Reading a nanobody interface on an HNH protein

The target is an Enterococcus faecalis protein containing an HNH endonuclease signature motif. Its site combines the strand residues Q19, T37, L38 and I44 with loops carrying L29, K30, A33 through G36, V77, S79 and D80.

Target sequence: MITQERLKELLEYNPETGQFTNKILRGRLKVGAFAGTLRSDGYIQIRLDKKAYYAQQLAFLYMTGKLPEEVDHINRVRSDNRWVNLRESNRQENSRNRKS

Starting nanobody: EVQLLESGGGLVQAGDSLRLSCAASGRTFRIDIMGWFRQAPGKEREFVAAILWKGGVAYYADSVKGRFTISRDNAKNTVYLQMNSLKPEDTAIYYCAASKGSLLFLIDEEDFYNYWGQGTQVTVSS

The two are predicted to dock like this:
């Protein structure tokens, strides 16, 4: 599980655009390049330290220091990771496929 | 394959607006990302903006943020570039491009894009 500190070492998150950019060279990834892969289901996936994360989960970790189980996109656009568009879901009330 | 047809270029004065269009045809391929690049005289071609096919989320070069807006009409397979507050520095040939790729770290790279239009000239006089 990645920490907030490690995440901020690797990526910059812009809450106004919802975008992550790389801070360090990692494989083919240039400093300043946009991070992530657009999945066929519309989510943005980012691999860090050999583990895949949803970009909306990383946005919460970046902004709050806690990695949530579930994050909703308020406007239902799964690739729109602007901070104002994200809402944490209550894990006890939701059984979800959002981890995939 | 996919063909891209740009339109809407022209000569305008500084501060004016222009809207570029790019219609994609040959709908046998799923395009995941469409974008705009530009090339000013004597300069390398540079990224301007891109939009995700799903959801319409947009990516911009820093030089155009706040002035340019990329949008997509899914029914027409057309993308638009609304260019506001134009400056002489925006003078360039504007190229439409399309990609079947999904790796966002390549979104501002020419080699990421599989299909290209012929370009449309935008000239901004002072």
């Amino acid at each position: 599980m990645i920490t907030q500190e490690r995440l901020k070492e690797l990526l910059e998150y812009n809450p106004e655009t919802g975008q992550f950019t790389n801070k360090i060279l990692r494989g083919r990834l240039k400093v300043g390049a946009f991070a992530g892969t657009l999945r066929s289901d519309g989510y943005i996936q980012i691999r860090l330290d050999k583990k895949a994360y949803y970009a909306q989960q990383l946005a919460f970790l970046y902004m709050t220091g806690k990695l949530p189980e579930e994050v909703d996109h308020i406007n239902r656009v799964r690739s729109d990771n602007r901070w104002v568009n994200l809402r944490e879901s209550n894990r006890q009330e939701n059984s979800r496929n959002r981890k995939s | 394959e996919v063909q891209l047809l740009e339109s809407g270029g022209g000569l305008v004065q500084a501060g004016d607006s222009l809207r570029l269009s790019c219609a994609a045809s040959g709908r046998t391929f799923r395009i995941d990302i469409m974008g705009w690049f530009r090339q000013a005289p004597g300069k390398e071609r540079e990224f301007v903006a891109a939009i995700l096919w799903k959801g319409g989320v947009a990516y911009y070069a820093d030089s155009v943020k706040g002035r340019f807006t990329i949008s997509r009409d899914n029914a027409k397979n057309t993308v638009y570039l609304q260019m506001n507050s134009l400056k002489p520095e925006d003078t360039a040939i504007y190229y439409c491009a399309a990609s079947k790729g999904s790796l966002l770290f390549l979104i501002d790279e020419e080699d990421f894009y599989n299909y290209w239009g012929q370009g449309t000239q935008v000239t901004v006089s002072s």

Numbering runs sequentially along each chain, not by an antibody scheme. All structures here are modelled, so take every effect on binding as a prediction, not a measurement.

The nanobody meets the site with its CDR2 and CDR3 loops. Every mutation is in the nanobody, and each mutant is built from and compared with the baseline, the best design so far.

Problem. L104 in CDR3 rests against target G36 and I44, with a backbone hydrogen bond to G36. Does L104→Y hurt binding?

Solution. Yes, the prediction is far worse. No reliable pose emerges, perhaps because tyrosine's long, rigid ring cannot fit where leucine does.

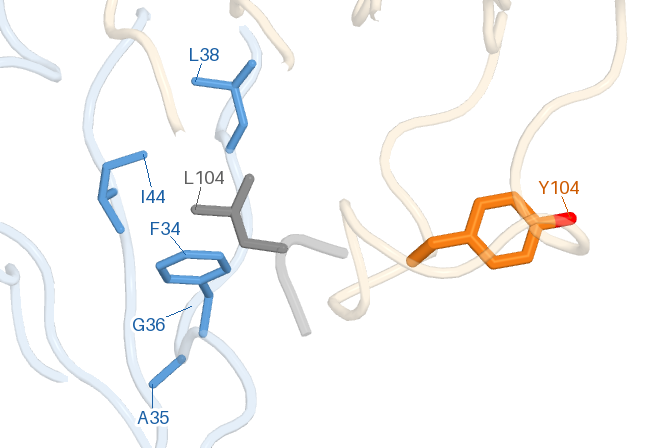
L104→Y is overlaid on the earlier pose, with the old side chain gray, the new one orange, and target F34, A35, G36, L38 and I44 blue. Throughout, dashed lines are the polar contacts of just the one model drawn; the discussion ignores those that don't recur across predictions.

Problem. N114 in CDR3 makes no lasting contact with the target. Does N114→D make the association less stable?

Solution. No, it is predicted to become more stable, and this mutant becomes the baseline. D114 also stays clear of the target, but L104 now reaches target L38, and F105 gains a backbone hydrogen bond to target G36. The added charge may act indirectly on how the loop sits.

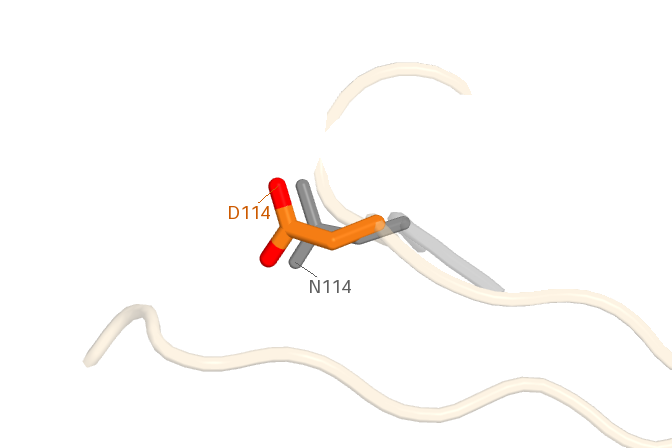
N114→D is shown with no target residue near enough to draw.

Problem. F105 in CDR3 leans on target L29 and bonds through its backbone to target G36. Is F105→S an upgrade?

Solution. No, the models suggest a sidegrade, so the baseline stays. Serine gives up L29 and bonds to target F34 instead, while L103 and L104 lose some packing. Backbone pairing needs no ring, which may explain the tolerance.

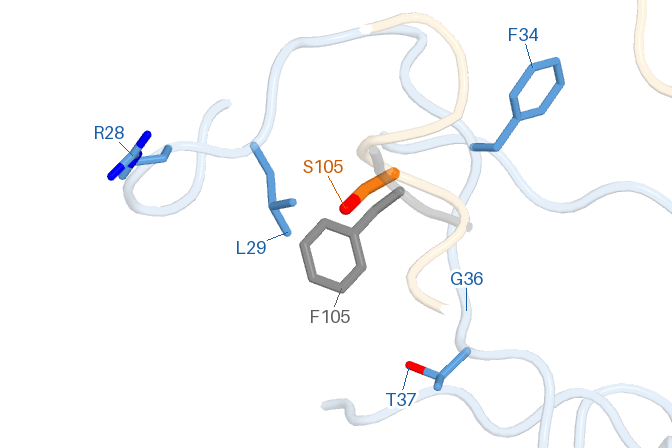
F105→S is shown with target R28, L29, F34, G36 and T37.

Problem. Y59 in CDR2 lies against target Q19 and F34, L104 now contacts target G36, T37, L38 and I44, and L106 grazes target R28. Will the target be bound less tightly after Y59→F/L104→I/L106→P?

Solution. Yes, far less tightly by prediction, with no dependable pose. Proline constrains the backbone, isoleucine branches close to it, and phenylalanine lacks tyrosine's hydroxyl, but we cannot apportion the blame.

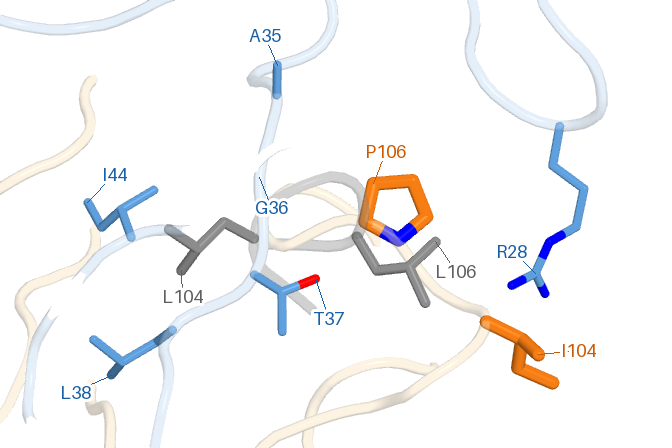
L104→I and L106→P are overlaid on the earlier pose beside target R28, A35 through L38, and I44.

Problem. D108 in CDR3 only brushes target K30. Could you tell me whether D108→L loses or gains affinity?

Solution. It loses predicted affinity. Leucine skims target F34, L104 leaves target T37 and L38, and F105 shifts its bond from target G36 to F34. Removing a negative charge near a lysine may be the cost.

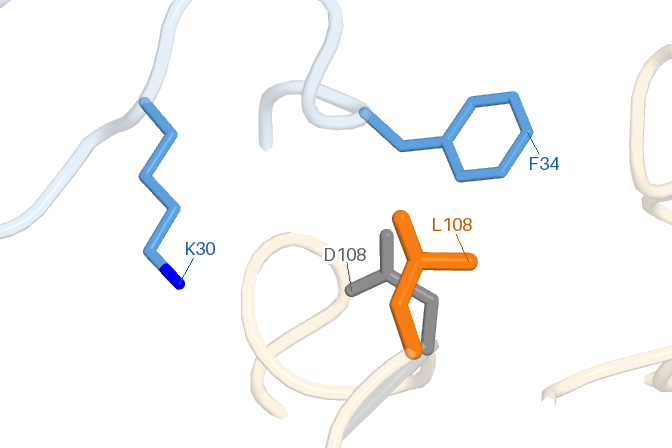
D108→L is shown with target K30 and F34.

Problem. S102 in CDR3 nestles against target L38, and their backbones share a hydrogen bond. Does S102→F hurt binding?

Solution. Yes, severely in the models, which cannot place the nanobody with confidence. Backbones this close probably leave little room for a ring.

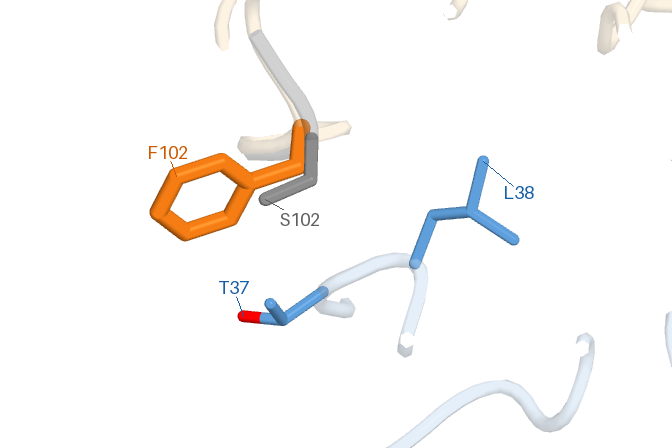
S102→F is shown with target T37 and L38.

Problem. L106 in CDR3 has just a glancing contact with target R28. Does L106→F destabilize the association?

Solution. Yes, the computed association is far less stable, and no trustworthy pose remains. So faint a contact does not explain this, though the leucine may help shape its own loop.

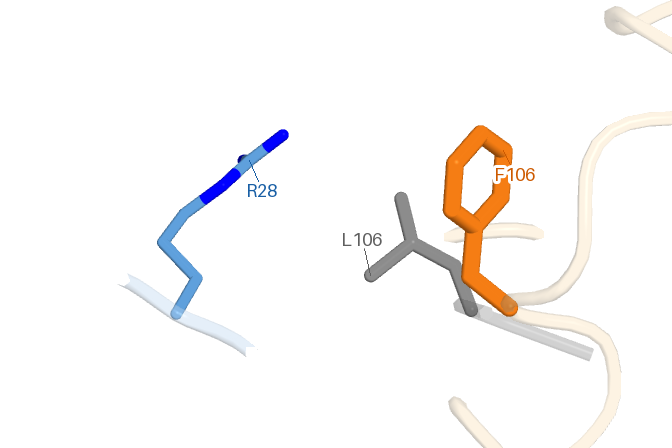
L106→F is overlaid on the earlier pose beside target R28.

Problem. L52 in CDR2 presses against target L38. Is L52→I an upgrade?

Solution. Yes, a predicted upgrade, and it joins N114→D in the baseline. Isoleucine keeps the same partner. It is equally large and similarly hydrophobic, so its different branching may simply fit better.

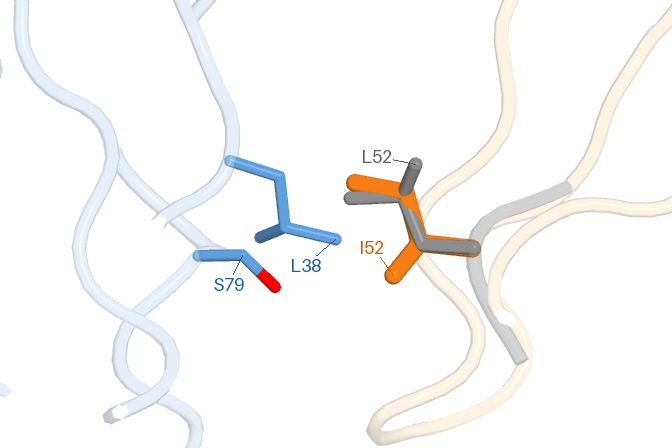
L52→I is shown with target L38 and S79.

Problem. The nanobody's R30, in CDR1, has no persistent target contact. Will the target be held less tightly after R30→S?

Solution. Yes, less tightly, the models say. Serine makes no steady contact either, so the interface offers no explanation.

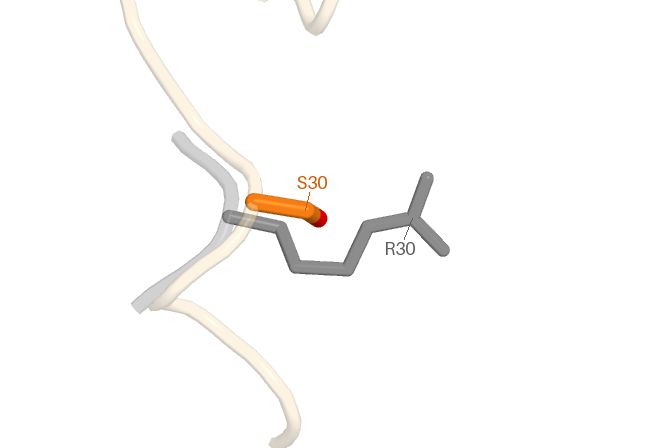
R30→S is shown with no target residue within drawing range.

Problem. Y59 contacts target Q19 and F34, S102 pairs with target L38, and L103 in CDR3 rests on target T37. Does Y59→W/S102→Q/L103→I lose or gain affinity?

Solution. It loses a great deal of predicted affinity and has no convincing pose. Crowding at 102 would agree with the phenylalanine result, but any of these mutations could contribute.

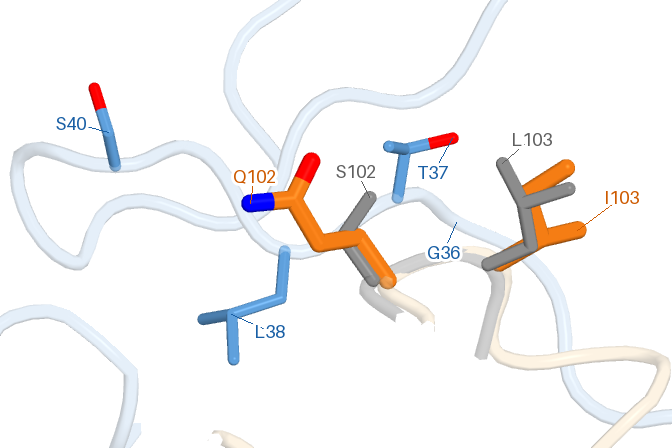
S102→Q and L103→I are shown with target G36, T37, L38 and S40.

Problem. Return to F105, with its side chain on target L29 and its backbone bonded to target G36. Does F105→L hurt binding?

Solution. Yes, predicted binding is far worse. Leucine still meets L29, but the bond moves to target F34, and L104 loses target T37 and L38. Serine causes similar shifts without the penalty, so these contacts do not account for it.

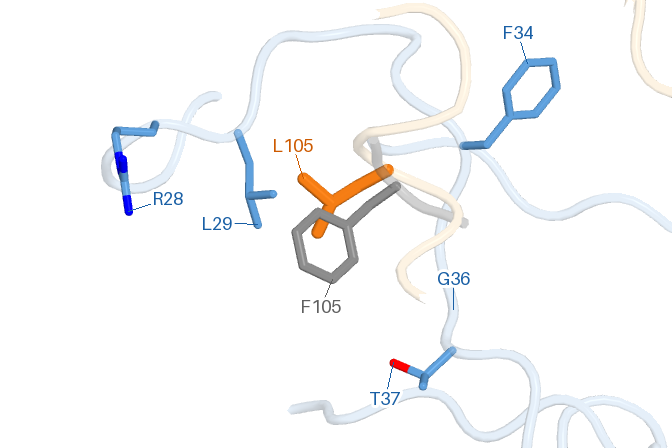
F105→L is shown with target R28, L29, F34, G36 and T37.

Problem. In the present baseline, L104 bonds to target G36 and also contacts target T37, L38 and I44. Does L104→Y make this association less stable?

Solution. Yes, far less stable in the prediction, again without a credible pose. The same result in both backgrounds supports the idea of a space too tight for tyrosine.

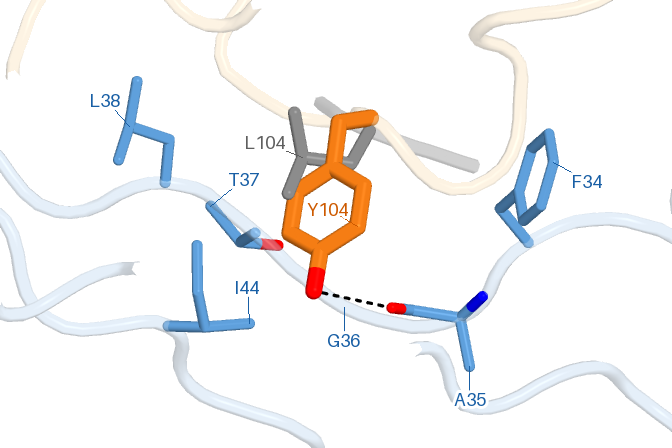
L104→Y is shown with target F34 through L38 and I44.

Problem. L103 lies against target T37. Is L103→I, on its own, an upgrade?

Solution. No, a large predicted downgrade. Isoleucine only grazes target G36 and T37, L104 loses target T37 and L38, and F105 switches its bond to target F34. Branching beside the backbone may sit badly in this closely paired stretch, although the same swap helps at 52.

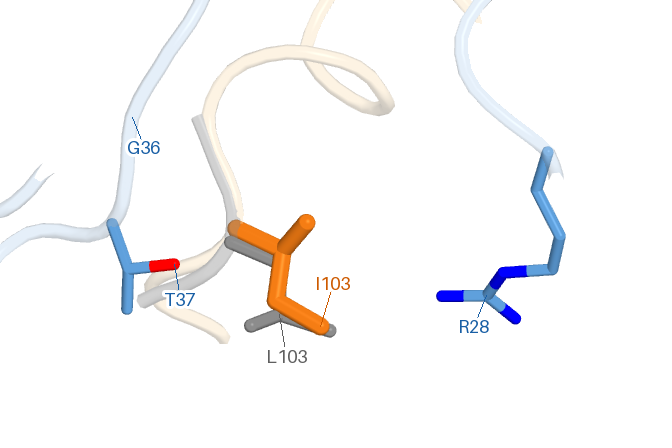
L103→I is shown with target R28, G36 and T37.

Problem. V57 in CDR2 sits against target S79 and D80. Will the target be bound less tightly after V57→P?

Solution. Yes, the expected hold is far weaker. Proline keeps only D80, although the nanobody's G55 gains a backbone hydrogen bond to S79. L104 again loses target T37 and L38, and F105 bonds to target F34. Proline may distort CDR2 enough to shift the whole fit.

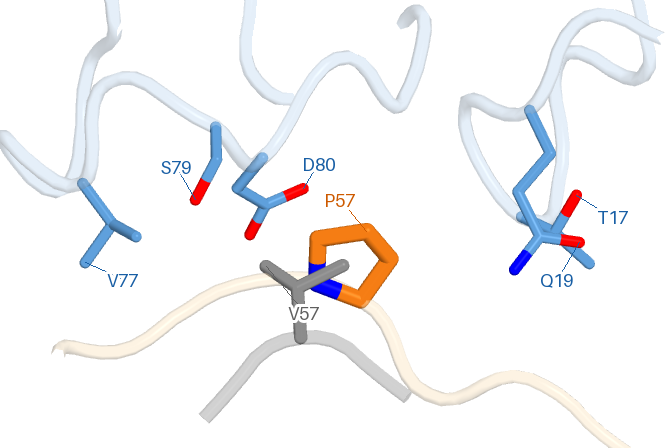
V57→P is shown with target T17, Q19, V77, S79 and D80.

Problem. F105 still contacts target L29 and bonds to target G36. Would you say F105→T loses or gains affinity?

Solution. Neither, as predicted affinity is about the same, and the baseline stays. Threonine preserves both interactions and adds contact with target A35. Like serine, it suggests that a small polar residue can serve here.

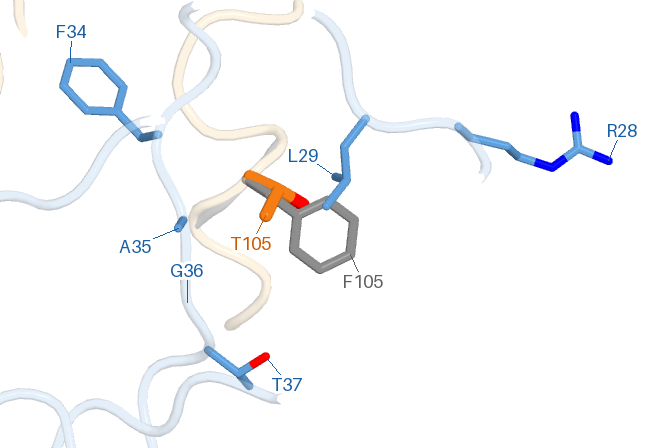
F105→T is shown with target R28, L29 and F34 through T37.

Problem. G55 in CDR2 lightly touches target V77, Y59 contacts target Q19 and F34, and F105 meets target L29 and G36. Does G55→D/Y59→F/F105→K hurt binding?

Solution. Yes, the prediction is far worse, and the pose is unresolved. Losing glycine's flexibility, removing a hydroxyl or placing lysine near the target's basic R28 and K30 could each matter, but none is tested alone.

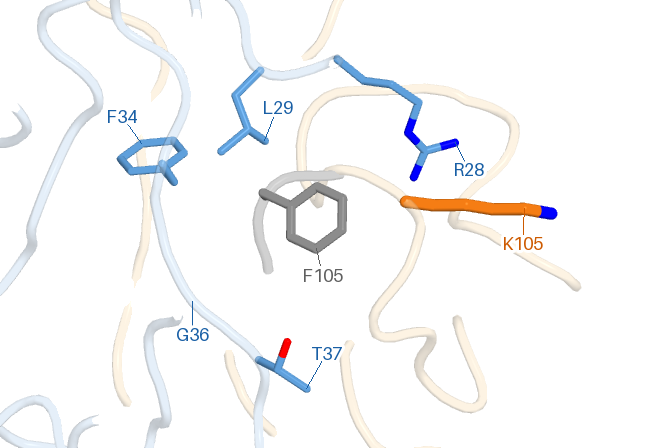
F105→K is overlaid on the earlier pose beside target R28, L29, F34, G36 and T37.

Problem. K54 in CDR2 skims target S79, L103 rests on target T37, and F105 contacts target L29 while bonding to target G36. Does K54→I/L103→R/F105→W make the association less stable?

Solution. No, it is predicted to be more stable, and all three mutations are kept. I54 still only brushes S79, and R103 grazes G36 and T37. W105 spreads over L29 and G36 and bonds to target F34, while L104 loses target T37 and L38, so those contacts seem dispensable. Tryptophan's broad face may help, and arginine avoids branching beside the backbone, but the credit belongs to the set.

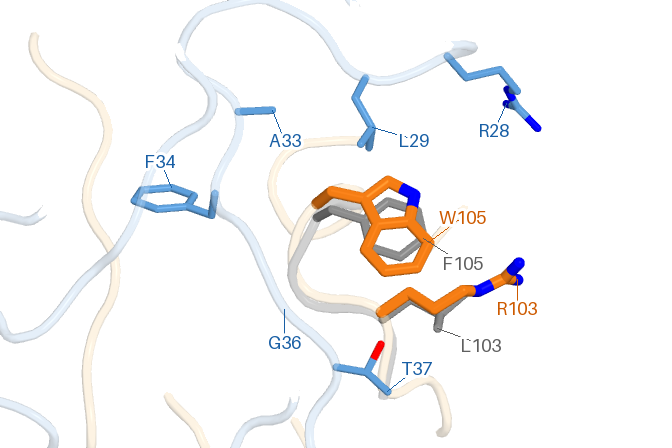
F105→W and L103→R are shown with target R28, L29, A33, F34, G36 and T37.

That mutant is the best overall. It carries L52→I/K54→I/L103→R/F105→W/N114→D, has a confidently modelled interface, and is predicted to bind far better than the starting nanobody.

Final nanobody: EVQLLESGGGLVQAGDSLRLSCAASGRTFRIDIMGWFRQAPGKEREFVAAIIWIGGVAYYADSVKGRFTISRDNAKNTVYLQMNSLKPEDTAIYYCAASKGSRLWLIDEEDFYDYWGQGTQVTVSS

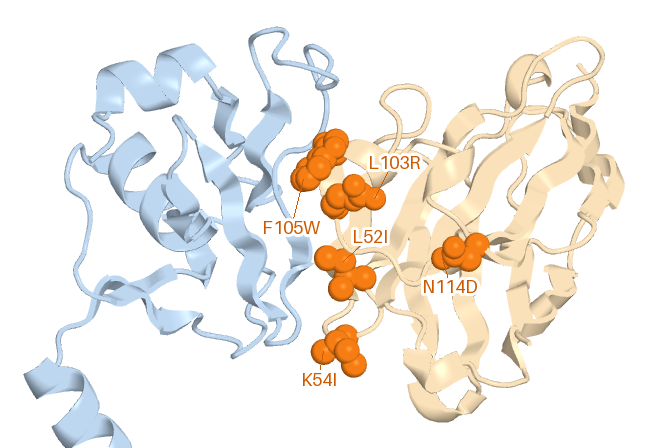
The final complex shows the target in pale blue, the nanobody in pale orange, and side chains that differ from the start as orange spheres.

What does this target want? The predictions favor a CDR3 that pairs its backbone with target F34 through L38, using a small serine at 102 and a leucine at 104 that reaches target I44. Position 105 accepts phenylalanine, serine or threonine, and tryptophan in the best combination, but leucine fares badly. I107 against target F34 and the salt bridge from E109 to target K30 persist, though neither is varied.

In CDR2, the favored design sets I52 against target L38, V57 against target S79 and D80, and Y59 against target Q19 and F34, with the A58 backbone bonded to Q19. Off the main interface, the models prefer the nanobody's R30, D108 and D114. They argue against phenylalanine at 102 or 106, tyrosine at 104, isoleucine at 103 and proline at 57.